# Changing an antibody Fv against a Hoyosella PE domain-containing protein

The target is a PE domain-containing protein from Hoyosella: MTTPTEQIHLLNALSGGLASGELKLSSEAIGQAIACCDAYINAMARLRRTFVNTDENHGFGNLPSGQAIGRHFADKRLEMATVLGEYIEVAERIKETFVAARQRYAETHSAHVAALGSG

The starting Fv, numbered sequentially along each chain (H: heavy, L: light; target residues take no prefix): VH: EVQLEESGPELVKPGASVKISCKASGYDFDYFYSNWLRQKPGQGLEWIGWVYEGYDDYNEKFKDKATLTADTSSSIVYMHLSSLTSDDNAVYFCTRSLLLYTFDYWGEGTLLTVSS VL: DILMTQTPLSLPVSLGDQASISCRSSQSLLNIFGDNNLEWYLQKPGQSPTLLIYKGSNRASGVPDRFSGSGSGTDFTLKISRVEAEDLGVYYCFQNFAHPPTFGAGTKLEVK

In silico complex, binder last:
């Protein structure tokens, strides 16, 4: 069983090999790669939501010292939400490579069928 | 070609629930997110949530109001809205997106009217 | 939530005029790859919205070249070089940078 981090690195490597032409994948394999990208994106989006949700006083009271601590933790949570958003952006870029490959396969197959039908 | 066919207008009483549907055709349903959005009379658009391949995500504002499901074998997406009030009066759109939050095709909208 | 502010809210024009609609976001929409996560939609009267522009400046399939999007970060503009009757309706800017994604209040393009 691979971790989500290991999965996205594998998907990135596969997308690179596909884009360079060094790797050929079936339509089914490309579909599975897309689904794995989406699973990663969804896991990161779900985790990111836990960092965006904040209480007004953050559980540290309303005195100046408690509010200062609360603001510090809110800032750290927003920083984490930003980083997770960047991870999603990377995964979306990787997904685009697989989607483009699957679209090209569909277009090539349609052109081949049309050529046979006209011949 | 690409079509998103929403169920027809709904007239319901306060406190009731409703389930509206969106039938997708003309594309490979498994490749796309299915989204729902709301437009209240005279107001702008709000994103409610999406479903994709057994996953879902919601705008926090709607997570206790809306439940999204999909039947991939029939290419139908459903939205269940609960505990309806006049605040839920709106047109509800289904949309698709290949990547998160780019809505390239839209249903015609489902008008929901909640009245006593 | 990211606030999207459109100006003007109403834009009367004569057909054939150029139109310009402004959108400002409360946070930068520029991602680490240099793409702006901003889109423009047109909702014609009685119809569903349609996608016009994605990533700030890319026209969606089938959108005429009289539509152009520009700007970066927090300030974005949609221009229509020669307004036609079919262009009338409400234009929405939309950010897909942060969760939840959010729309502007809209700009109604209408005949003077």
């Amino acid at each position: 069983m691979t971790t989500p981090t290991e999965q996205i690195h594998l998907l990135n490597a596969l997308s690179g090999g596909l884009a360079s032409g060094e790797l050929k994948l079936s339509s089914e394999a490309i579909g599975q790669a897309i689904a794995c990208c989406d699973a990663y994106i969804n896991a990161m989006a779900r985790l990111r939501r836990t960092f965006v949700n904040t209480d007004e006083n953050h559980g540290f009271g309303n005195l100046p010292s408690g509010q200062a601590i609360g603001r510090h933790f809110a800032d750290k949570r927003l920083e984490m939400a930003t980083v997770l958003g960047e991870y999603i952006e990377v995964a979306e870029r990787i997904k685009e490579t697989f989607v483009a490959a699957r679209q090209r396969y569909a277009e090539t197959h349609s052109a081949h069928v049309a050529a046979l039908g006209s011949g | 070609e690409v079509q998103l066919e929403e169920s027809g207008p709904e007239l319901v009483k306060p406190g009731a629930s409703v389930k509206i549907s969106c039938k997708a055709s003309g594309y490979d349903f498994d490749y796309f997110y299915s989204n729902w959005l709301r437009q209240k009379p005279g107001q702008g658009l709000e994103w409610i949530g999406w479903v994709y391949e057994g996953y879902d995500d919601y705008n926090e504002k709607f997570k206790d109001k809306a439940t999204l499901t999909a039947d991939t074998s029939s290419s139908i997406v459903y939205m269940h809205l609960s505990s309806l009030t006049s605040d839920d009066n709106a047109v509800y759109f289904c949309t698709r997106s290949l990547l998160l939050y780019t809505f390239d095709y839209w249903g015609e909208g489902t008008l929901l009217t909640v009245s006593s | 939530d990211i606030l999207m502010t459109q100006t003007p809210l109403s834009l009367p024009v004569s057909l054939g005029d150029q139109a310009s609609i402004s959108c400002r976001s409360s946070q930068s929409l520029l991602n680490i790859f240099g793409d702006n996560n901003l889109e423009w939609y047109l909702q014609k009267p009685g119809q569903s919205p349609t996608l016009l522009i994605y990533k700030g400046s890319n026209r969606a399939s089938g959108v005429p070249d009289r539509f152009s999007g520009s700007g970066s970060g927090t300030d974005f503009t949609l221009k229509i070089s020669r307004v036609e009757a079919e262009d009338l309706g409400v234009y929405y800017c939309f950010q897909n940078f942060a969760h939840p994604p959010t729309f502007g209040a809209g700009t109604k393009l209408e005949v003077k």

All structures and shifts in binding described here come from computation, and none has been checked by experiment.

## H:p.Asp56Pro

H:Asp56, in CDR-H2, makes no steady contact with the target. With proline there, predicted binding is reduced relative to the starting design, our initial reference. The variant cannot be placed reliably on the target, so contacts do not explain the loss; proline may restrict the loop's backbone unfavorably.

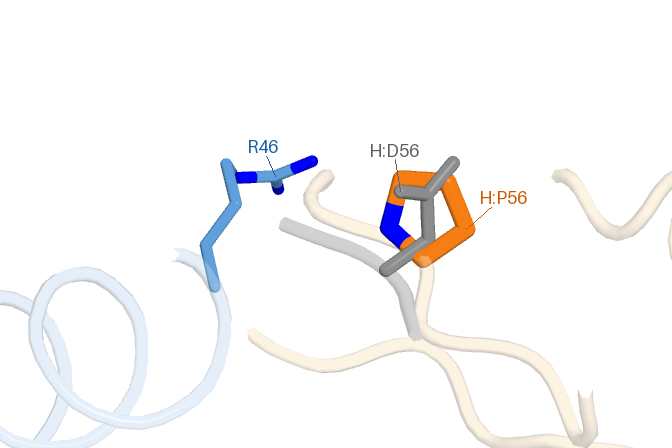
H:p.Asp56Pro near Arg46, with the old side chain gray, the new one orange and target residues blue. Only one of the repeated predictions is pictured each time, with dashes for its possible hydrogen bonds; a bond that most other predictions lack is treated as absent in the text.

## H:p.Tyr31Asn and L:p.Asn31Arg

H:Tyr31 in CDR-H1 lies against Arg102 and hydrogen-bonds to it, while L:Asn31 in CDR-L1 rests on Glu89. The variant is a poorer predicted binder, with no dependable pose. Losing the aromatic surface against Arg102 could be responsible, as could fitting a long arginine into CDR-L1.

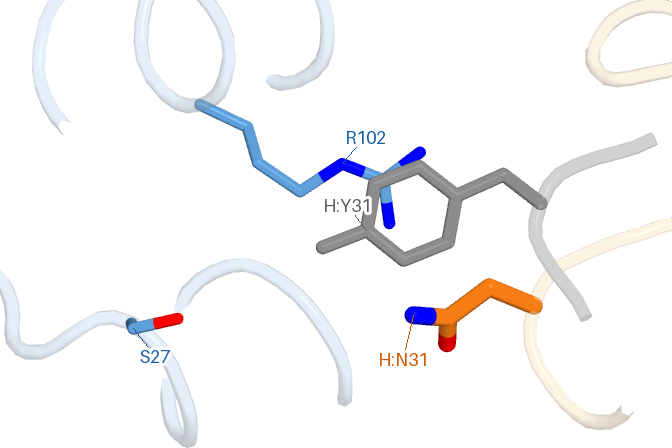
H:p.Tyr31Asn with target Ser27 and Arg102.

## H:p.Tyr33Gly and L:p.Ile32Val

H:Tyr33 hydrogen-bonds to Asp38, and L:Ile32 sits against Glu86. Shortening both gives an Fv that is predicted to bind worse. Its placement is uncertain. Glycine removes a whole ring and may loosen CDR-H1, though its effect cannot be separated from the valine's.

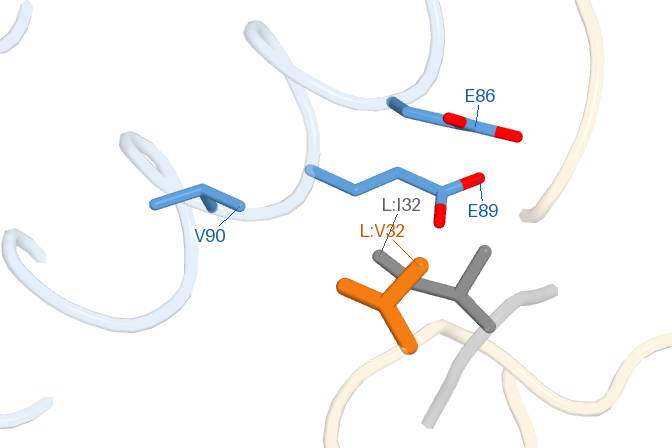
L:p.Ile32Val with target Glu86, Glu89 and Val90.

## L:p.Phe97Met

L:Phe97 in CDR-L3 only grazes Arg48 and Glu89. The methionine variant is expected to be a weaker binder. No clear pose emerges, and such marginal contacts explain little; perhaps the rigid ring supports the loop better than a flexible side chain does.

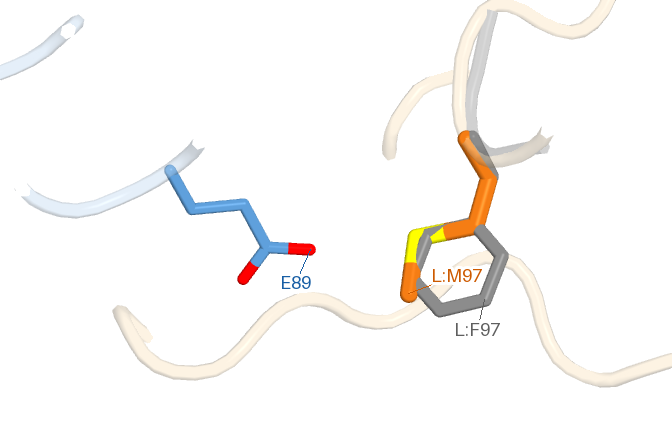
L:p.Phe97Met beside target Glu89.

## H:p.Leu98Ile and H:p.Leu99Phe

In CDR-H3, H:Leu98 touches Val99 and makes a backbone hydrogen bond to Lys95, while H:Leu99 lies across Glu92 and Glu96. Predicted binding is reduced, and the new contacts are unresolved. A beta-branched isoleucine might disturb the backbone, or phenylalanine might add bulk without complementing the glutamates.

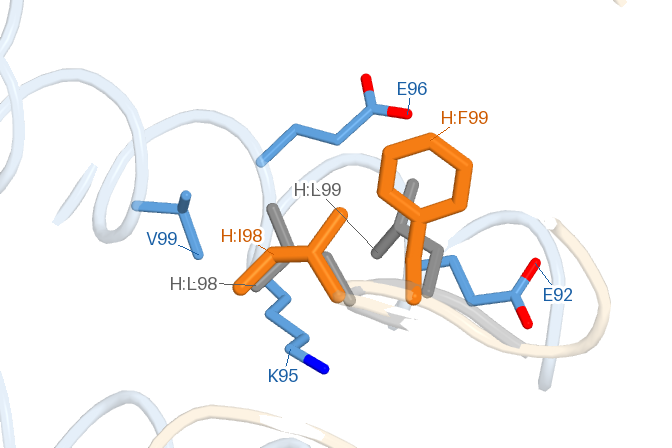
H:p.Leu98Ile and H:p.Leu99Phe with target Glu92, Lys95, Glu96 and Val99.

## H:p.Asp57Val and L:p.His99Ile

H:Asp57 in CDR-H2 forms a salt bridge with Arg49, and L:His99 in CDR-L3 brushes Arg48 and Arg49. This pair of changes makes a poorer predicted binder that lacks a convincing pose. Valine cannot pair with arginine's charge, a plausible cost, although the light-chain change may contribute.

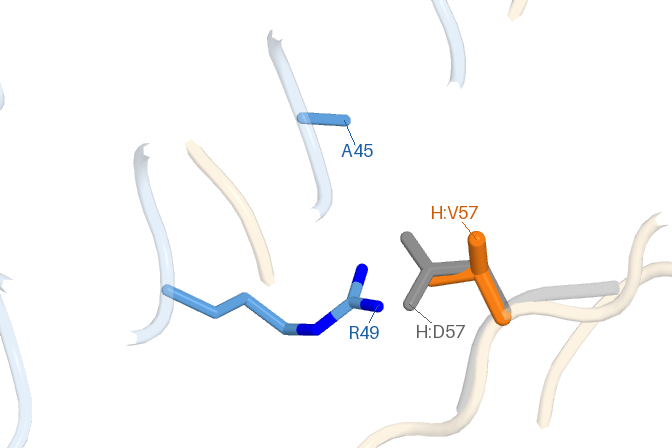
H:p.Asp57Val with target Ala45 and Arg49.

## L:p.Asp35Trp

L:Asp35 in CDR-L1 is salt-bridged to Arg93. With tryptophan, the Fv is predicted to bind worse, so the starting design remains the reference. The complex is too uncertain to inspect, but the likely cost is trading a charge partner for a bulky neutral ring.

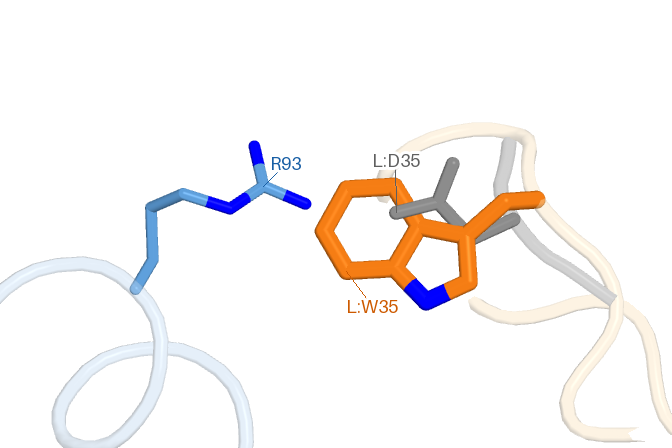
L:p.Asp35Trp beside target Arg93.

## H:p.Tyr55Asp and L:p.Ile32Asn

H:Tyr55 in CDR-H2 leans on Asn42, and L:Ile32 presents a hydrocarbon side chain to Glu86. Predicted binding is improved, and this variant becomes the reference.

H:Asp55 forms a salt bridge with Arg46, while L:Asn32 stays against Glu86 and adds a hydrogen bond. Elsewhere, H:Tyr31 gains a backbone hydrogen bond to Lys95, L:Asn31 hydrogen-bonds to Glu89, and L:Phe33 reaches Glu86. Each change gives a charged target residue a polar partner, which probably helps, but neither can be credited alone.

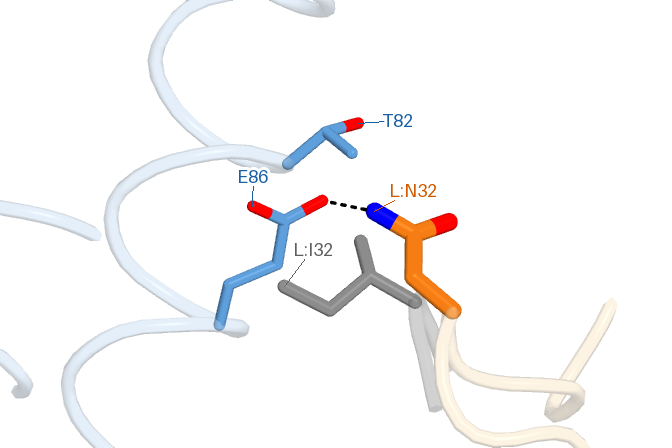
L:p.Ile32Asn with target Thr82 and Glu86.

## L:p.Asn31Asp and L:p.Phe33Leu

L:Asn31 now hydrogen-bonds to Glu89, and L:Phe33 spreads over Glu86, Glu89, Val90 and Arg93. The variant is expected to be a much weaker binder. It has no reliable pose. Leucine may cover this helical surface less well than the ring, and aspartate brings negative charge toward the glutamates; this variant does not tell us which matters.

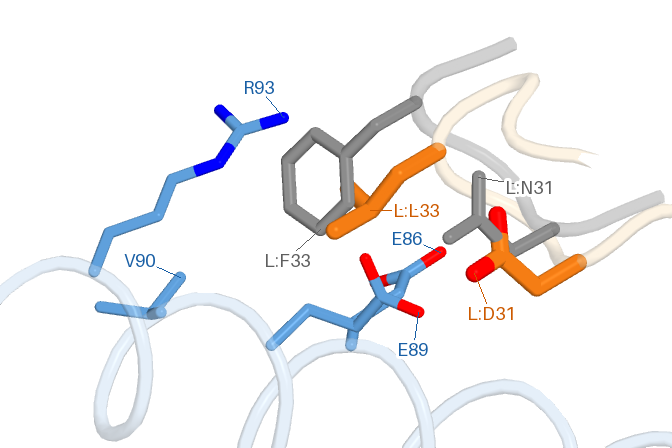
L:p.Asn31Asp and L:p.Phe33Leu with target Glu86, Glu89, Val90 and Arg93.

## H:p.Leu99Arg

H:Leu99 contacts Glu92 and Glu96 but offers nothing to their charges. Arginine here gives a far better predicted binder, which takes over as the reference.

H:Arg99 keeps that packing and forms salt bridges with Glu89, Glu92 and Glu96. A long aliphatic stem ending in a positive charge seems well matched to this acidic stretch of helix. The surroundings also adjust: H:Tyr33 and H:Asp55 settle against Asn42, and H:Asp57 against Arg49. Gone are the H:Tyr33 hydrogen bond to Asp38, the H:Trp50 contact with Asn42 and the H:Asp56 backbone hydrogen bond to Arg46, apparently affordable losses.

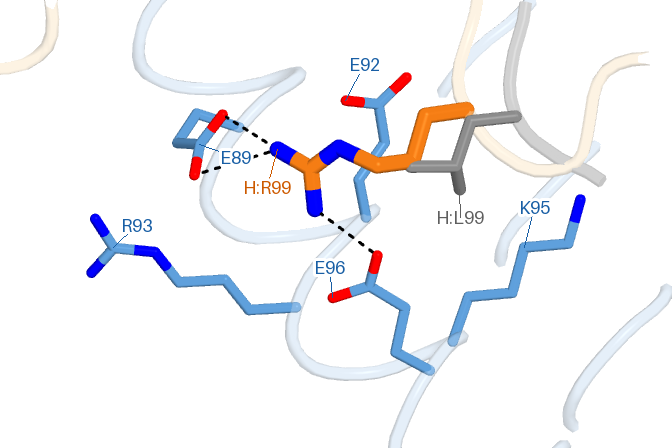
H:p.Leu99Arg with target Glu89, Glu92, Arg93, Lys95 and Glu96.

## H:p.Tyr52Lys and L:p.Ala98Gly

H:Tyr52 in CDR-H2 rests against Asp38 and hydrogen-bonds to it; L:Ala98 in CDR-L3 scarcely reaches Arg48. The variant is predicted to bind better, and both changes pass into the reference.

H:Lys52 stays against Asp38, now with a salt bridge, while L:Gly98 has no persistent target contact. L:Phe97 gains packing against Leu78 and Thr82, and L:Asn31 against Glu86. The new charge pair is an attractive explanation, but glycine may also let CDR-L3 settle differently.

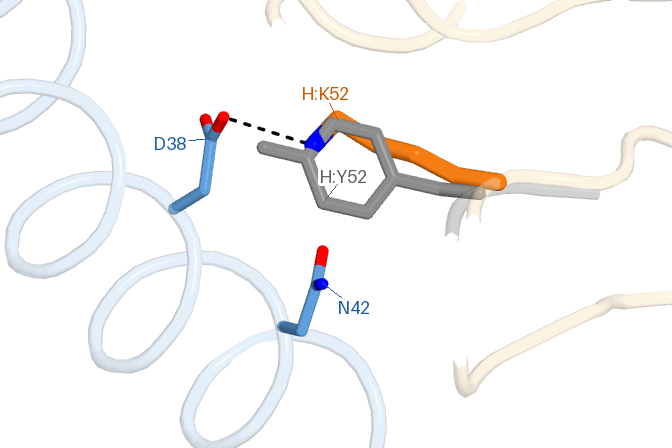
H:p.Tyr52Lys with target Asp38 and Asn42.

## H:p.Leu100Glu and H:p.Tyr101Phe

In CDR-H3, H:Leu100 packs against Ile41 and makes a backbone hydrogen bond to Glu92, whereas H:Tyr101 just skims Arg49. Predicted binding is sharply reduced, and no trustworthy pose remains. Glutamate would put a charge against hydrophobic Ile41 and near acidic Glu92. That seems the likelier problem, though the lost tyrosine hydroxyl could matter too.

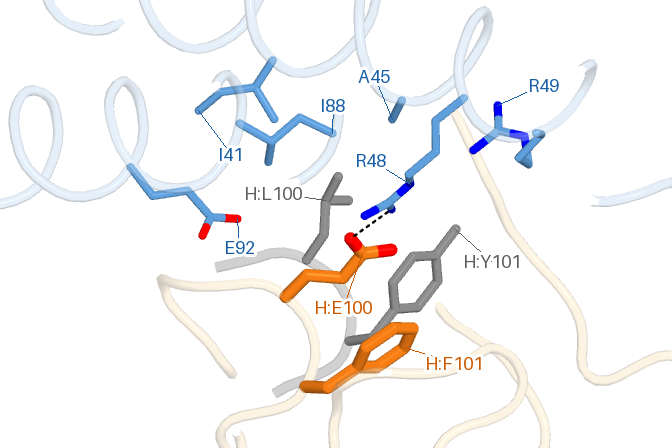
H:p.Leu100Glu and H:p.Tyr101Phe with target residues including Ile41, Arg49 and Glu92.

## H:p.Asp28Glu and H:p.Tyr31Trp

In the current reference, H:Asp28 makes only glancing contact with Arg102. H:Tyr31 lies against Ile34 and Arg102, its backbone hydrogen-bonded to Lys95. Predicted binding is essentially unchanged, and the reference stays.

H:Glu28 remains peripheral, while H:Trp31 preserves the tyrosine's contacts and also reaches Val99. Either aromatic ring appears to serve, with no evident benefit from the extra surface.

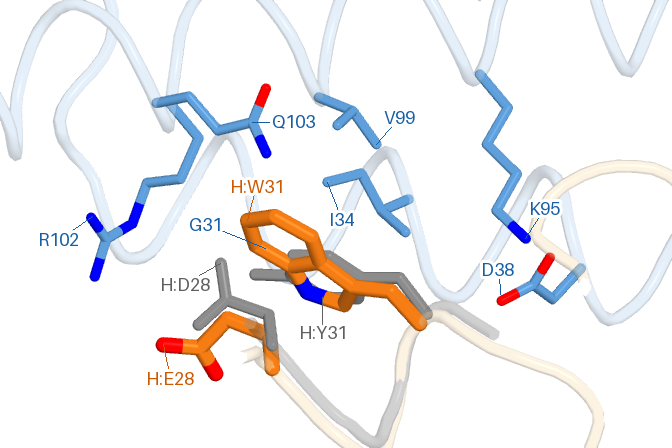
H:p.Asp28Glu and H:p.Tyr31Trp with target residues including Ile34, Lys95, Val99 and Arg102.

## H:p.Arg99His

H:Arg99 lies along Glu92 and Glu96, and in this reference its salt bridge is to Glu96 alone. The histidine variant is predicted to bind about as well, and arginine is retained.

H:His99 keeps the packing and hydrogen-bonds to Glu96 and the backbone of Glu92. Meanwhile, Glu89 gains a hydrogen bond from L:Asn31 and packing from L:Lys55. Histidine is mostly neutral, so hydrogen bonds can apparently stand in for a full charge here, something neither leucine's nor phenylalanine's side chain offers.

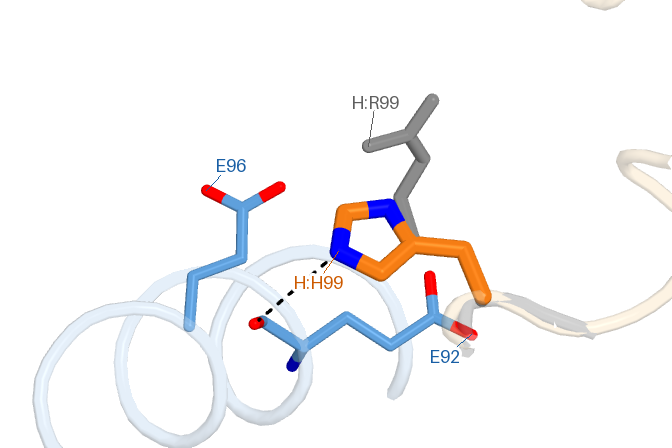
H:p.Arg99His with target Glu92 and Glu96.

## H:p.Asp57Arg

H:Asp57 both presses against Arg49 and forms a salt bridge with it. Reversing the charge yields a far poorer predicted binder, whose position on the target is undefined. Attraction to Arg49 has probably become repulsion. This fits the earlier loss in the variant carrying valine here, and now the position is tested alone.

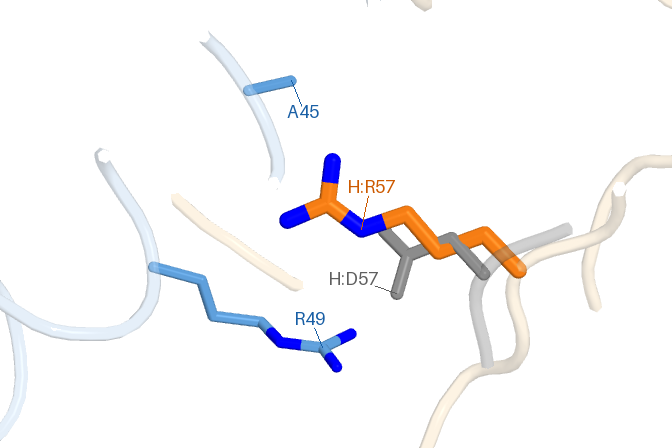
H:p.Asp57Arg with target Ala45 and Arg49.

## H:p.Asp30Ile and L:p.Asn31Asp

H:Asp30 in CDR-H1 hardly meets Asp38, and L:Asn31 rests on Glu86. The changes leave predicted binding about level and are not carried forward.

H:Ile30 is equally marginal. L:Asp31 still contacts Glu86, bringing like charges close without an evident net penalty. This points toward L:p.Phe33Leu as the cause of the large loss when it accompanied L:p.Asn31Asp, although the reference and partner change both differ.

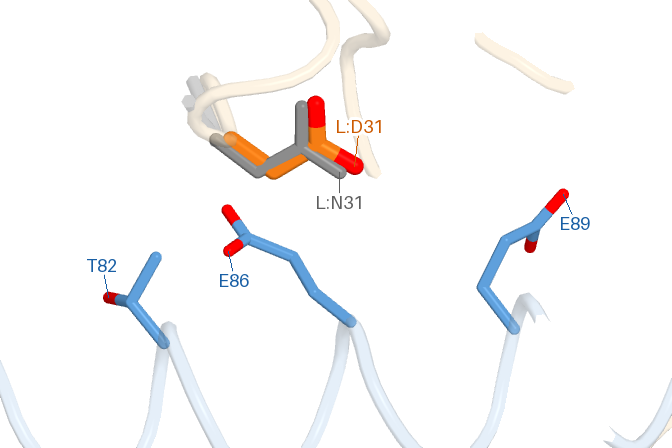
L:p.Asn31Asp with target Thr82, Glu86 and Glu89.

## The final design and what the target favors

The best design carries H:p.Tyr52Lys, H:p.Tyr55Asp, H:p.Leu99Arg, L:p.Ile32Asn and L:p.Ala98Gly. It is predicted to bind far better than the starting Fv, with a confidently modelled interface.

Its sequence is: VH: EVQLEESGPELVKPGASVKISCKASGYDFDYFYSNWLRQKPGQGLEWIGWVKEGDDDYNEKFKDKATLTADTSSSIVYMHLSSLTSDDNAVYFCTRSLRLYTFDYWGEGTLLTVSS VL: DILMTQTPLSLPVSLGDQASISCRSSQSLLNNFGDNNLEWYLQKPGQSPTLLIYKGSNRASGVPDRFSGSGSGTDFTLKISRVEAEDLGVYYCFQNFGHPPTFGAGTKLEVK

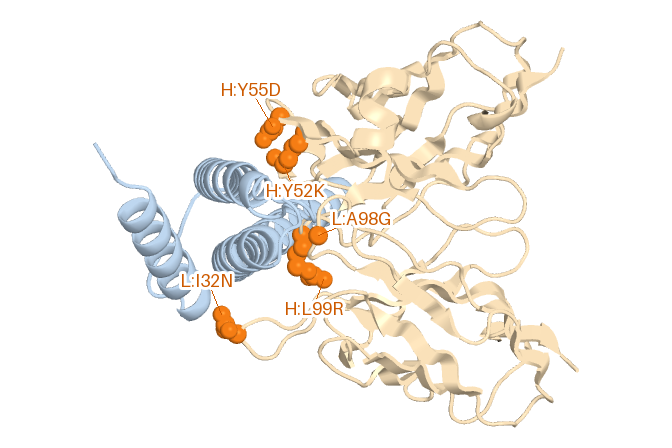
The whole final complex, with the target pale blue, the binder pale orange and side chains that differ from the start as orange spheres.

The predictions favor a binder that matches this helical surface's charges patch by patch. The clearest gain is at H:99, where Glu92 and Glu96 suit a side chain that both packs and makes polar bonds: arginine, or about equally histidine. The basic residues favor carboxylates, with H:Asp57 facing Arg49 and L:Asp35 facing Arg93. H:Asp55 at Arg46, H:Lys52 at Asp38 and the hydrogen-bonding L:Asn32 at Glu86 follow the same logic, though each arrives with a partner change.

Among these polar contacts, the models favor keeping an aromatic ring at H:31 against Ile34 and Arg102, leucine at H:98 and H:100 against Lys95 and Ile41 respectively, and phenylalanine at L:33 and L:97. They argue against positive charge at H:57, proline at H:56, tryptophan at L:35 and methionine at L:97. On the less direct evidence of paired changes, an acid at H:100 and loss of the ring at H:31, H:33 or L:33 are also best avoided.